# Antibody recognition of ribosomal protein uL6

The target was large ribosomal subunit protein uL6 from Methanomicrobiales.

Target sequence: MGITRRVEIPPGVDVTLEESVLTVSGPKGTLTRSMRFPQIDVTLEDGELVVSTTSDKKRFLAMSGTLEALAKSMIQGVAEGYEYRMKVVYSHFPIQLKLQGNRLEINNFLGEKQPRIAKILEGVTVKLGNDEVVLTGIDREKVGNTAANIEHATRITKRDPRVFQDGIYITERA

Starting antibody Fv: VH: EVTLKESGPALVKPTQTLTLTCTFSGFSLSTPPVFVGWIRQPPGKALEWLANIYLRDFKLYNPSLKNRLTISKDTSKNQVVLTMTNMDPVDTATYYCARTIGTFAAVWGQGTMVTVSS VL: DIQMTQSPSSLSASVGDRVTITCLASEDVSQNLAWYQQKPGKAPKLLIYATDYLKSGVPSRFSGSGSGTDYTLTISSLQPEDFATYYCQQSDTQSQTFGGGTKVEIK

Modelled complex:
Amino acid sequence: MGITRRVEIPPGVDVTLEESVLTVSGPKGTLTRSMRFPQIDVTLEDGELVVSTTSDKKRFLAMSGTLEALAKSMIQGVAEGYEYRMKVVYSHFPIQLKLQGNRLEINNFLGEKQPRIAKILEGVTVKLGNDEVVLTGIDREKVGNTAANIEHATRITKRDPRVFQDGIYITERA
Amino acid sequence: EVTLKESGPALVKPTQTLTLTCTFSGFSLSTPPVFVGWIRQPPGKALEWLANIYLRDFKLYNPSLKNRLTISKDTSKNQVVLTMTNMDPVDTATYYCARTIGTFAAVWGQGTMVTVSS
Amino acid sequence: DIQMTQSPSSLSASVGDRVTITCLASEDVSQNLAWYQQKPGKAPKLLIYATDYLKSGVPSRFSGSGSGTDYTLTISSLQPEDFATYYCQQSDTQSQTFGGGTKVEIK
Repeated sequence: MGITRRVEIPPGVDVTLEESVLTVSGPKGTLTRSMRFPQIDVTLEDGELVVSTTSDKKRFLAMSGTLEALAKSMIQGVAEGYEYRMKVVYSHFPIQLKLQGNRLEINNFLGEKQPRIAKILEGVTVKLGNDEVVLTGIDREKVGNTAANIEHATRITKRDPRVFQDGIYITERA
Repeated sequence: EVTLKESGPALVKPTQTLTLTCTFSGFSLSTPPVFVGWIRQPPGKALEWLANIYLRDFKLYNPSLKNRLTISKDTSKNQVVLTMTNMDPVDTATYYCARTIGTFAAVWGQGTMVTVSS
Repeated sequence: DIQMTQSPSSLSASVGDRVTITCLASEDVSQNLAWYQQKPGKAPKLLIYATDYLKSGVPSRFSGSGSGTDYTLTISSLQPEDFATYYCQQSDTQSQTFGGGTKVEIK
């Protein structure tokens, strides 16, 4: 008859809940998100965040899991941060990367003269290495979406992708 | 009812440091925790967020200003203090403190006008 | 920094009109968006937070909606006391950005 999900709050992280707005603060920063959803209760109890519903409907059971996962990701983000590693892959035309503000310019992709552009979302830090791109931030969704932007910017649409596998691909998530 | 009042100098010379104080008063009940933010508004212009302070002195600063800003609490005086270094005429604005719900400014002070000029 | 583009910059409407103000973010703000009302010479006043939560004491003619990058404040039946400038605010990331404001004038 419904479900209760519990999220442990580690030392060094503060979690507060006011009018369904969750605020999570830790060494890496602060994140705020509304946790309001019909039929789902979110409360703080004895150092845990509690997400519960009395409904047996699949929608509310699934959303309670989504809210639990969101809270866990916010806690981990402010405590430790997130890091995605991406590998630059090319066979013939070396890919050349340039950071300009909130943009990653991807030059010489498949020999193309126009650069491919990926947007870097706010709060995400990019480090460029030897055929590697490292993304860090406290907001898991922003880090993941920036990685997706980079992957999508190098999609191959006018050549056979079984033959041309050049691109920038996620290899590690932490 | 929680109320906030800003206090500090009305006039500051360029390069000086501005210190503003936000003093809370309210009912004896049940609004802890109280989070505080600072926002400014140059005359005739849009609002600009400056800083927030949370529990255990976790702080959030406007990235473009963070090397000039310090926010702190004095719980014995029921006050929050904002310090802004190296003031410039472009910093002329009304400065507000606010009680926040997360980052949303729920209750505002009346504001204090700070003019930066020689 | 996330850019907030607010439109229109000003509008005129009659008492009883439905008024819609929009706010466009340069990236997804995950519904961490608020609306403020400011009358001349006064501090701003929170109307709506987290996209569609109506602040206690705010008349029900105010409503908010939106997701992703596109957000809307609606005044269903404009009243004379609604003459003001309205600002949106995003706080999805480690920074906060206000829109440029929308001045609402009553004909």

All structures and changes in binding were predicted, not measured.

## The light chain beside Arg36

The first design changed L:tyrosine 53 to histidine (H: and L: mark the antibody's heavy and light chains, target residues have no prefix, and each chain is numbered sequentially). This CDR-L2 tyrosine lay against Ser20 and Arg36 and hydrogen-bonded to Ser34 and Arg36. The predicted outcome, relative to the starting antibody, was a gain in binding. Histidine kept the bond to Ser34 and the packing against Arg36 but found no new partner, so the contacts did not explain the gain. This design became the parent sequence, the best so far and the basis for further mutations.

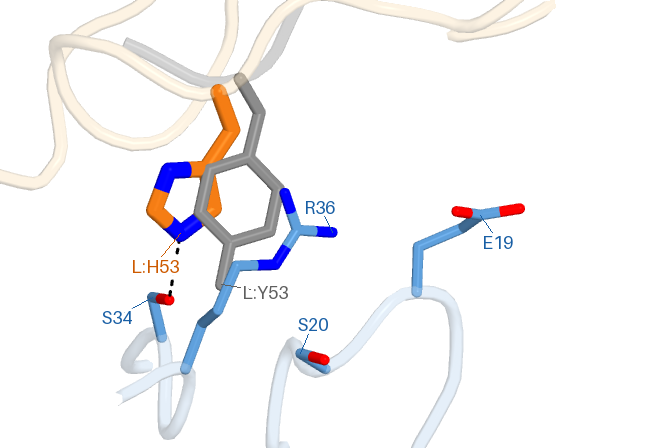
L:tyrosine 53 to histidine near Ser20, Ser34 and Arg36, with the old side chain gray, the new one orange and target residues blue. The close-ups each come from a single predicted structure, whose polar contacts are dashed; the description keeps to bonds found in a majority of the models.

## The heavy chain along the target's strands

In CDR-H3, H:glycine 102, which only grazed Val21, Thr23 and Thr32, was changed to asparagine. The mutation greatly weakened predicted binding, and the complex could not be modelled reliably. There may have been no room for a side chain so close to the strands, or the loop may have needed glycine's backbone freedom.

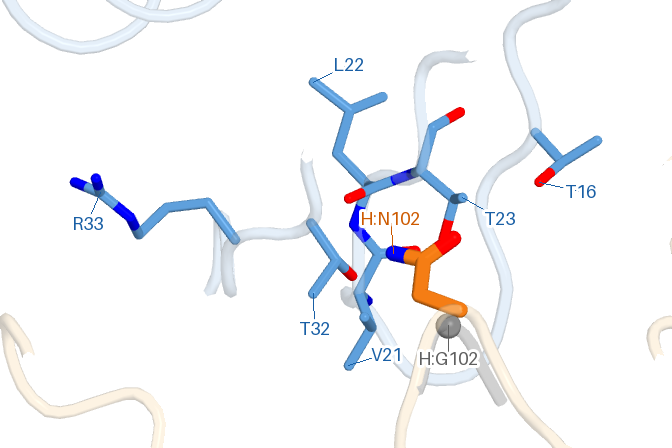
H:glycine 102 to asparagine, overlaid on the parent pose near Val21, Thr23 and Thr32.

The next design changed H:arginine 56 to isoleucine. From CDR-H2, the arginine touched Gly12 and formed a salt bridge with Asp14. Binding was expected to be severely compromised, and no dependable pose emerged. A branched hydrocarbon cannot pair with a carboxylate, making the missing salt bridge a likely cause.

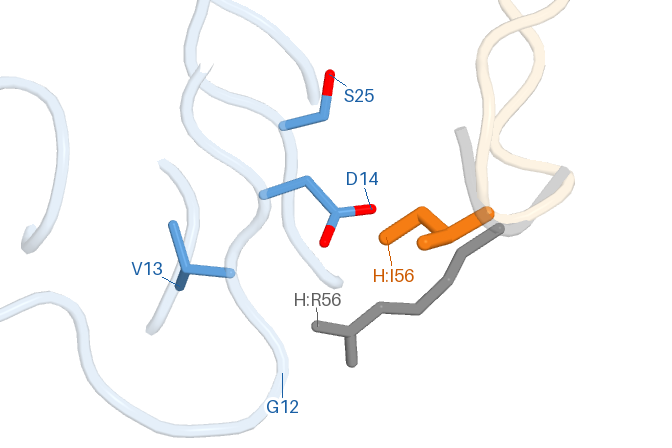
H:arginine 56 to isoleucine, overlaid on the parent pose near Gly12, Asp14 and Ser25.

Changing H:arginine 56 to asparagine replaced the same partner of Asp14 with a polar amide. Against the parent sequence, the computed result was a large loss, with the antibody's placement uncertain. Polarity alone seemed insufficient, since asparagine has neither the reach nor the charge of arginine.

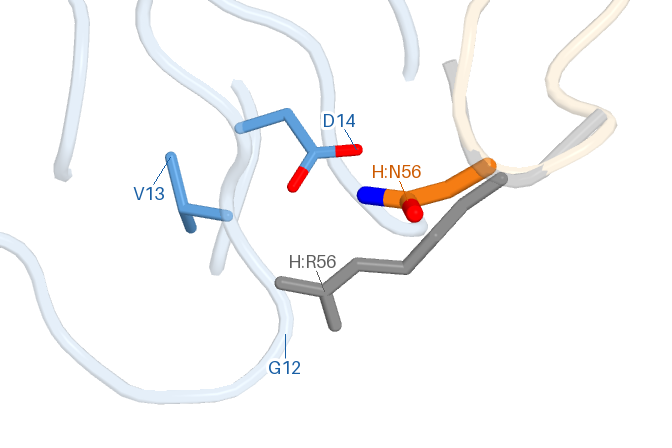
H:arginine 56 to asparagine, overlaid on the parent pose near Gly12, Val13 and Asp14.

A double mutation took H:leucine 55 to threonine and H:arginine 56 to histidine, altering two residues that rested against Asp14. Together they sharply reduced predicted binding and left no trustworthy pose. Histidine, mostly uncharged at neutral pH, probably paired poorly with Asp14, although the threonine's share of the loss could not be separated.

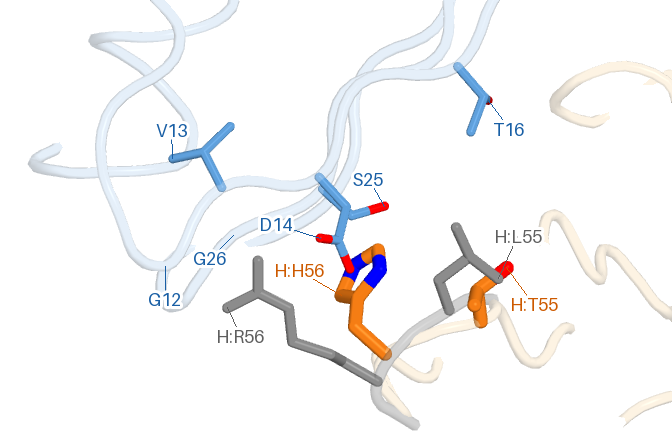
H:leucine 55 to threonine and H:arginine 56 to histidine, overlaid on the parent pose near Gly12, Asp14 and Thr16.

Back in CDR-H3, H:isoleucine 101, in contact with Glu18 and Val21, was changed to leucine. Binding was predicted to suffer badly. Leucine retained both neighbours and reached Glu19, but packing disappeared between H:Phe58 and Asp14, H:Phe104 and Val21, and L:Glu27 and Glu122. Moving the side chain's branch point may have shifted the fit across the interface.

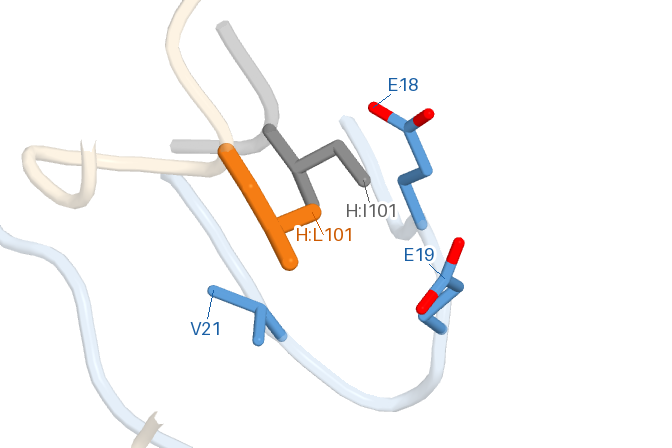
H:isoleucine 101 to leucine, with Glu18, Glu19 and Val21.

Another design combined H:leucine 55 to asparagine with H:arginine 99 to histidine. The leucine touched Asp14, while the arginine, in CDR-H3, formed a salt bridge with Glu18. The modelled outcome was a large loss relative to the parent sequence. H:Asn55 only brushed Asp14 and Thr16, H:His99 offered Glu18 a hydrogen bond in place of the ion pair, and contacts elsewhere with Gly12, Thr32 and Glu122 lapsed. Either mutation could have loosened the fit.

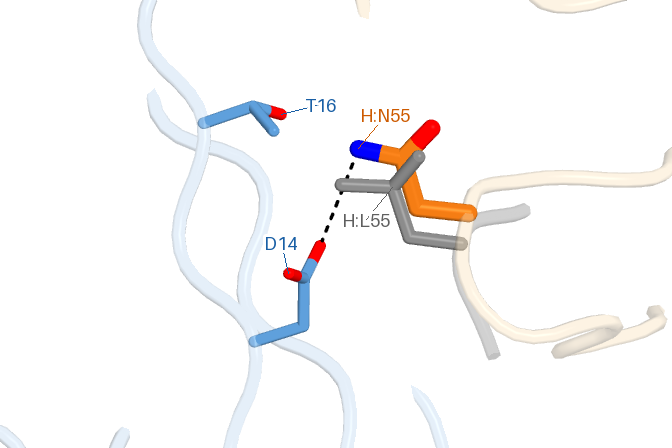
H:leucine 55 to asparagine, with Asp14 and Thr16.

## Around Glu122, Glu18 and Glu19

In CDR-L3, L:threonine 93, which leaned on Glu122 in a target loop, was changed to leucine. The effect was to weaken predicted binding greatly, leaving no reliable view of the new contacts. A larger side chain without a hydroxyl may have been ill suited to this polar setting.

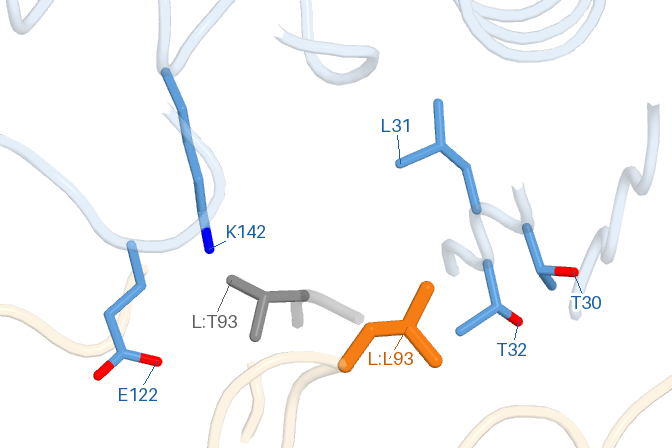
L:threonine 93 to leucine, with Thr30, Leu31, Thr32, Glu122 and Lys142.

The following design changed H:isoleucine 101 to arginine, placing a positive charge at the position that touched Glu18 and Val21. Binding was expected to be heavily impaired, and no convincing pose was found. Any attraction to the nearby glutamates apparently failed to offset the loss of a compact hydrophobic fit.

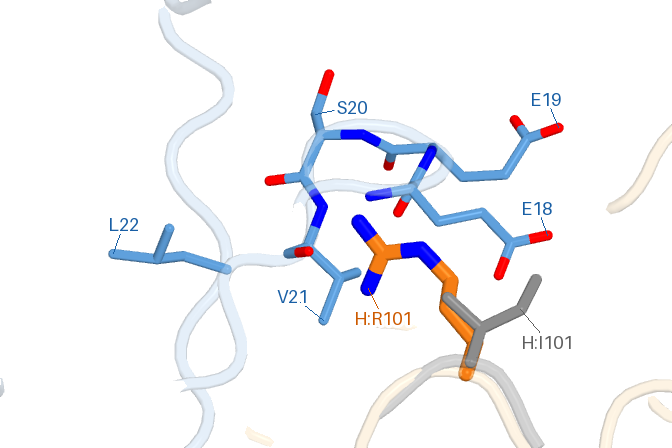
H:isoleucine 101 to arginine, overlaid on the parent pose near Glu18, Glu19 and Val21.

Next, H:arginine 56 to lysine was paired with L:tyrosine 49 to histidine. The arginine contacted Gly12 and Asp14, and the tyrosine, a framework residue, lay against Glu19 and Val21. Compared with the parent sequence, the prediction was a large loss. Lysine preserved the salt bridge but no longer touched Gly12. Histidine hydrogen-bonded to Glu19, while Val21 lost its packing with both this position and H:Phe104. Uncovering Val21 was a plausible cause, though neither mutation was tested alone.

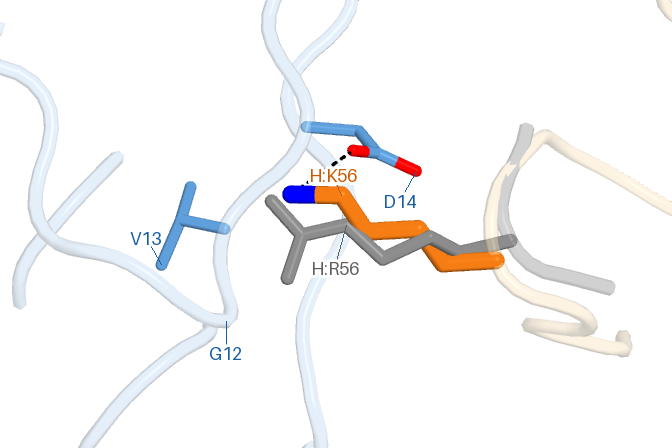
H:arginine 56 to lysine, with Gly12, Val13 and Asp14.

The mutation of H:arginine 99 to histidine was then made alone, replacing the salt-bridge partner of Glu18. It lowered computed binding steeply. The antibody adopted a different pose, in which H:His99 lay against the target's Ser91 and His92 and hydrogen-bonded to the Ser91 backbone. This suggested that the Glu18 salt bridge helped fix the original orientation, and that this mutation could have sufficed for the loss in the earlier pair.

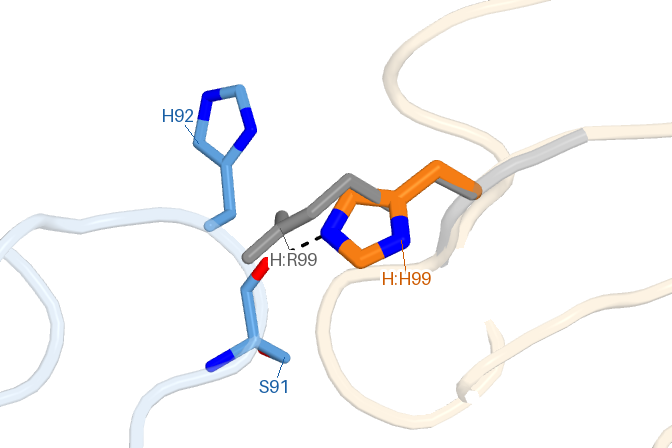
H:arginine 99 to histidine near the target's Ser91 and His92, with the parent antibody overlaid on the variant's pose.

Changing H:isoleucine 101 to aspartate put an acid where the hydrocarbon had met Glu18 and Val21. Binding was predicted to be severely compromised, and the pose was uncertain. Repulsion from Glu18 and Glu19 may have contributed, but the losses with leucine and arginine pointed to a broader need for isoleucine's shape.

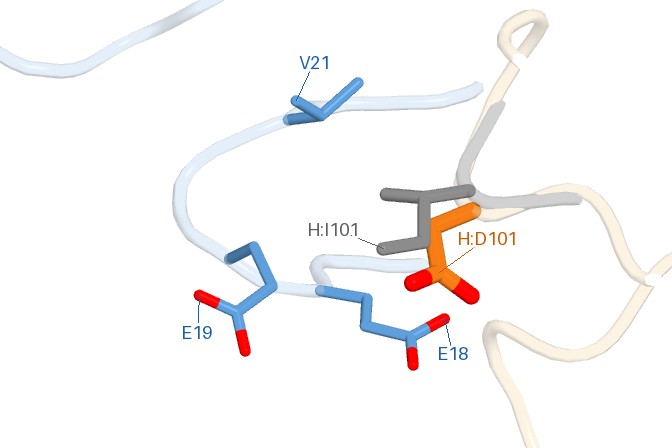
H:isoleucine 101 to aspartate, overlaid on the parent pose near Glu18, Glu19 and Val21.

## Facing Asp14, Asp139 and Thr30

A design spanning both chains changed H:leucine 55 to arginine and L:aspartate 92 to tyrosine. The leucine rested on Asp14. The aspartate, in CDR-L3, formed a salt bridge with Lys142 but also sat near the like charge of Asp139. The predicted outcome against the parent sequence was a gain, and both mutations were carried forward alongside L:His53.

H:Arg55 packed against Asp14 and Thr16 and joined H:Arg56 in pairing with the Asp14 carboxylate. L:Tyr92 contacted Arg33, Asp139 and Lys142 and hydrogen-bonded to Asp139. Meanwhile, H:Arg56 lost touch with Gly12, and L:Asp28 approached the similarly charged Glu141. Added attraction at Asp14 and relief of repulsion at Asp139 were both plausible benefits, but neither was isolated.

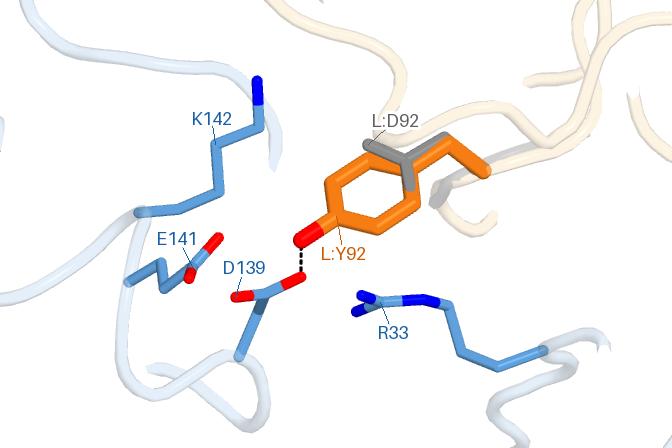
L:aspartate 92 to tyrosine, with Arg33, Asp139, Glu141 and Lys142.

In CDR-H2, H:leucine 60, which lay against Thr30, was changed to asparagine. This strengthened predicted binding, and the mutation entered the parent sequence. Asparagine itself scarcely reached Thr30. Elsewhere, L:Ser30 gained a backbone hydrogen bond to Arg33, L:Asp28 drew away from Glu141, and L:Tyr92 gave up its packing against Arg33. The benefit may therefore have come indirectly, through a small resettling of the interface.

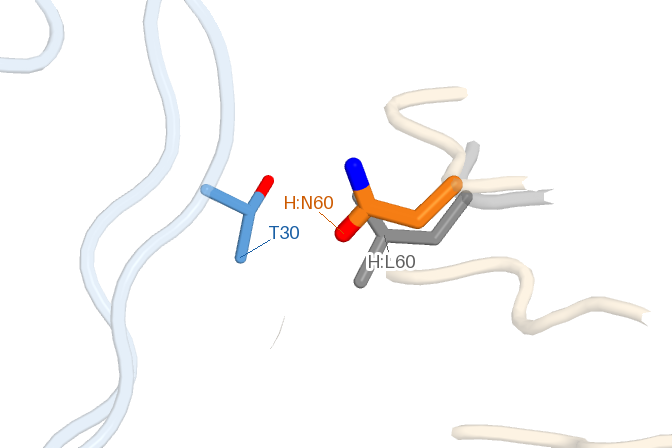
H:leucine 60 to asparagine, with Thr30.

## The light chain from Thr32 to Arg36

The next mutation took L:histidine 53 to lysine. In the current parent sequence, the ring rested on Arg36 and hydrogen-bonded to both it and Ser34. Binding was expected to be far poorer, and the antibody could not be placed with confidence. Unlike tyrosine or histidine, lysine brought a full positive charge and no ring, probably an unfavorable combination beside Arg36.

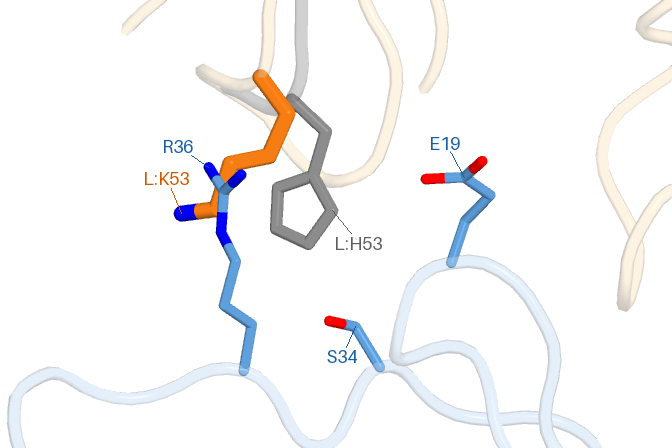
L:histidine 53 to lysine, overlaid on the parent pose near Glu19, Ser34 and Arg36.

In CDR-L3, L:serine 91, in marginal contact with Thr32, was changed to glutamine. The computed outcome was a loss relative to the parent sequence. Glutamine only skimmed Thr32 and Arg33. Hydrogen bonds appeared from L:Tyr49 to Glu19 and from the L:Tyr92 backbone to Arg33, but those from L:Ser30 to Arg33 and L:His53 to Ser34 vanished, and L:Asp28 again neared Glu141. The longer side chain seemed to disturb its surroundings while adding little of its own.

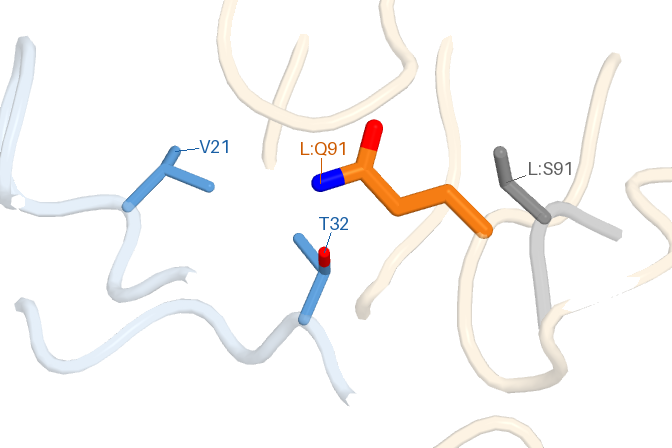
L:serine 91 to glutamine, with Val21 and Thr32.

## The interface as a whole

The best design combined L:tyrosine 53 to histidine, H:leucine 55 to arginine, L:aspartate 92 to tyrosine and H:leucine 60 to asparagine. Its predicted binding was far better than that of the starting antibody, and its interface was modelled with confidence.

Final sequence: VH: EVTLKESGPALVKPTQTLTLTCTFSGFSLSTPPVFVGWIRQPPGKALEWLANIYRRDFKNYNPSLKNRLTISKDTSKNQVVLTMTNMDPVDTATYYCARTIGTFAAVWGQGTMVTVSS VL: DIQMTQSPSSLSASVGDRVTITCLASEDVSQNLAWYQQKPGKAPKLLIYATDHLKSGVPSRFSGSGSGTDYTLTISSLQPEDFATYYCQQSYTQSQTFGGGTKVEIK

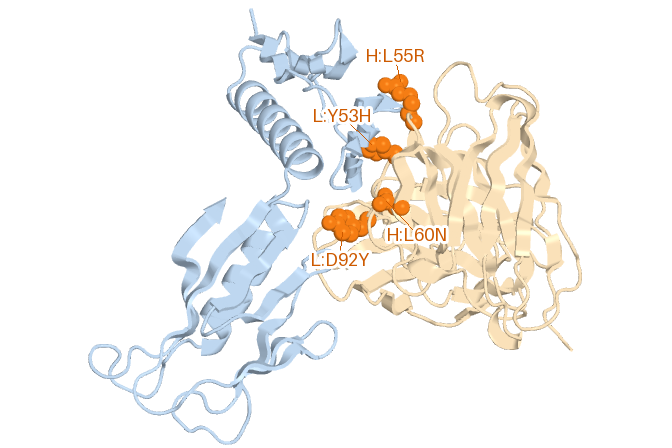
The final complex, with the target pale blue, the antibody pale orange and side chains that differ from the start as orange spheres.

The predictions favored long, positive side chains against the target's acidic strand residues: H:Arg55 and H:Arg56 at Asp14, and H:Arg99 at Glu18. Around Val21 they favored a close hydrophobic fit from H:Ile101, H:Phe104 and L:Tyr49, with H:Gly102 left free of a side chain. On the light chain, the preferred design set polar rings against charged surfaces, with L:His53 beside Arg36 and L:Tyr92 beside Asp139 and Lys142, although the tyrosine was only introduced together with H:Arg55. Small polar residues were preferred at H:Asn60, L:Ser91 and L:Thr93.

The predictions argued against replacing H:Arg56 or H:Arg99, placing lysine beside Arg36, and enlarging the small residues facing Thr32. Even a conservative exchange was disfavored next to Val21, where leucine could not stand in for H:Ile101.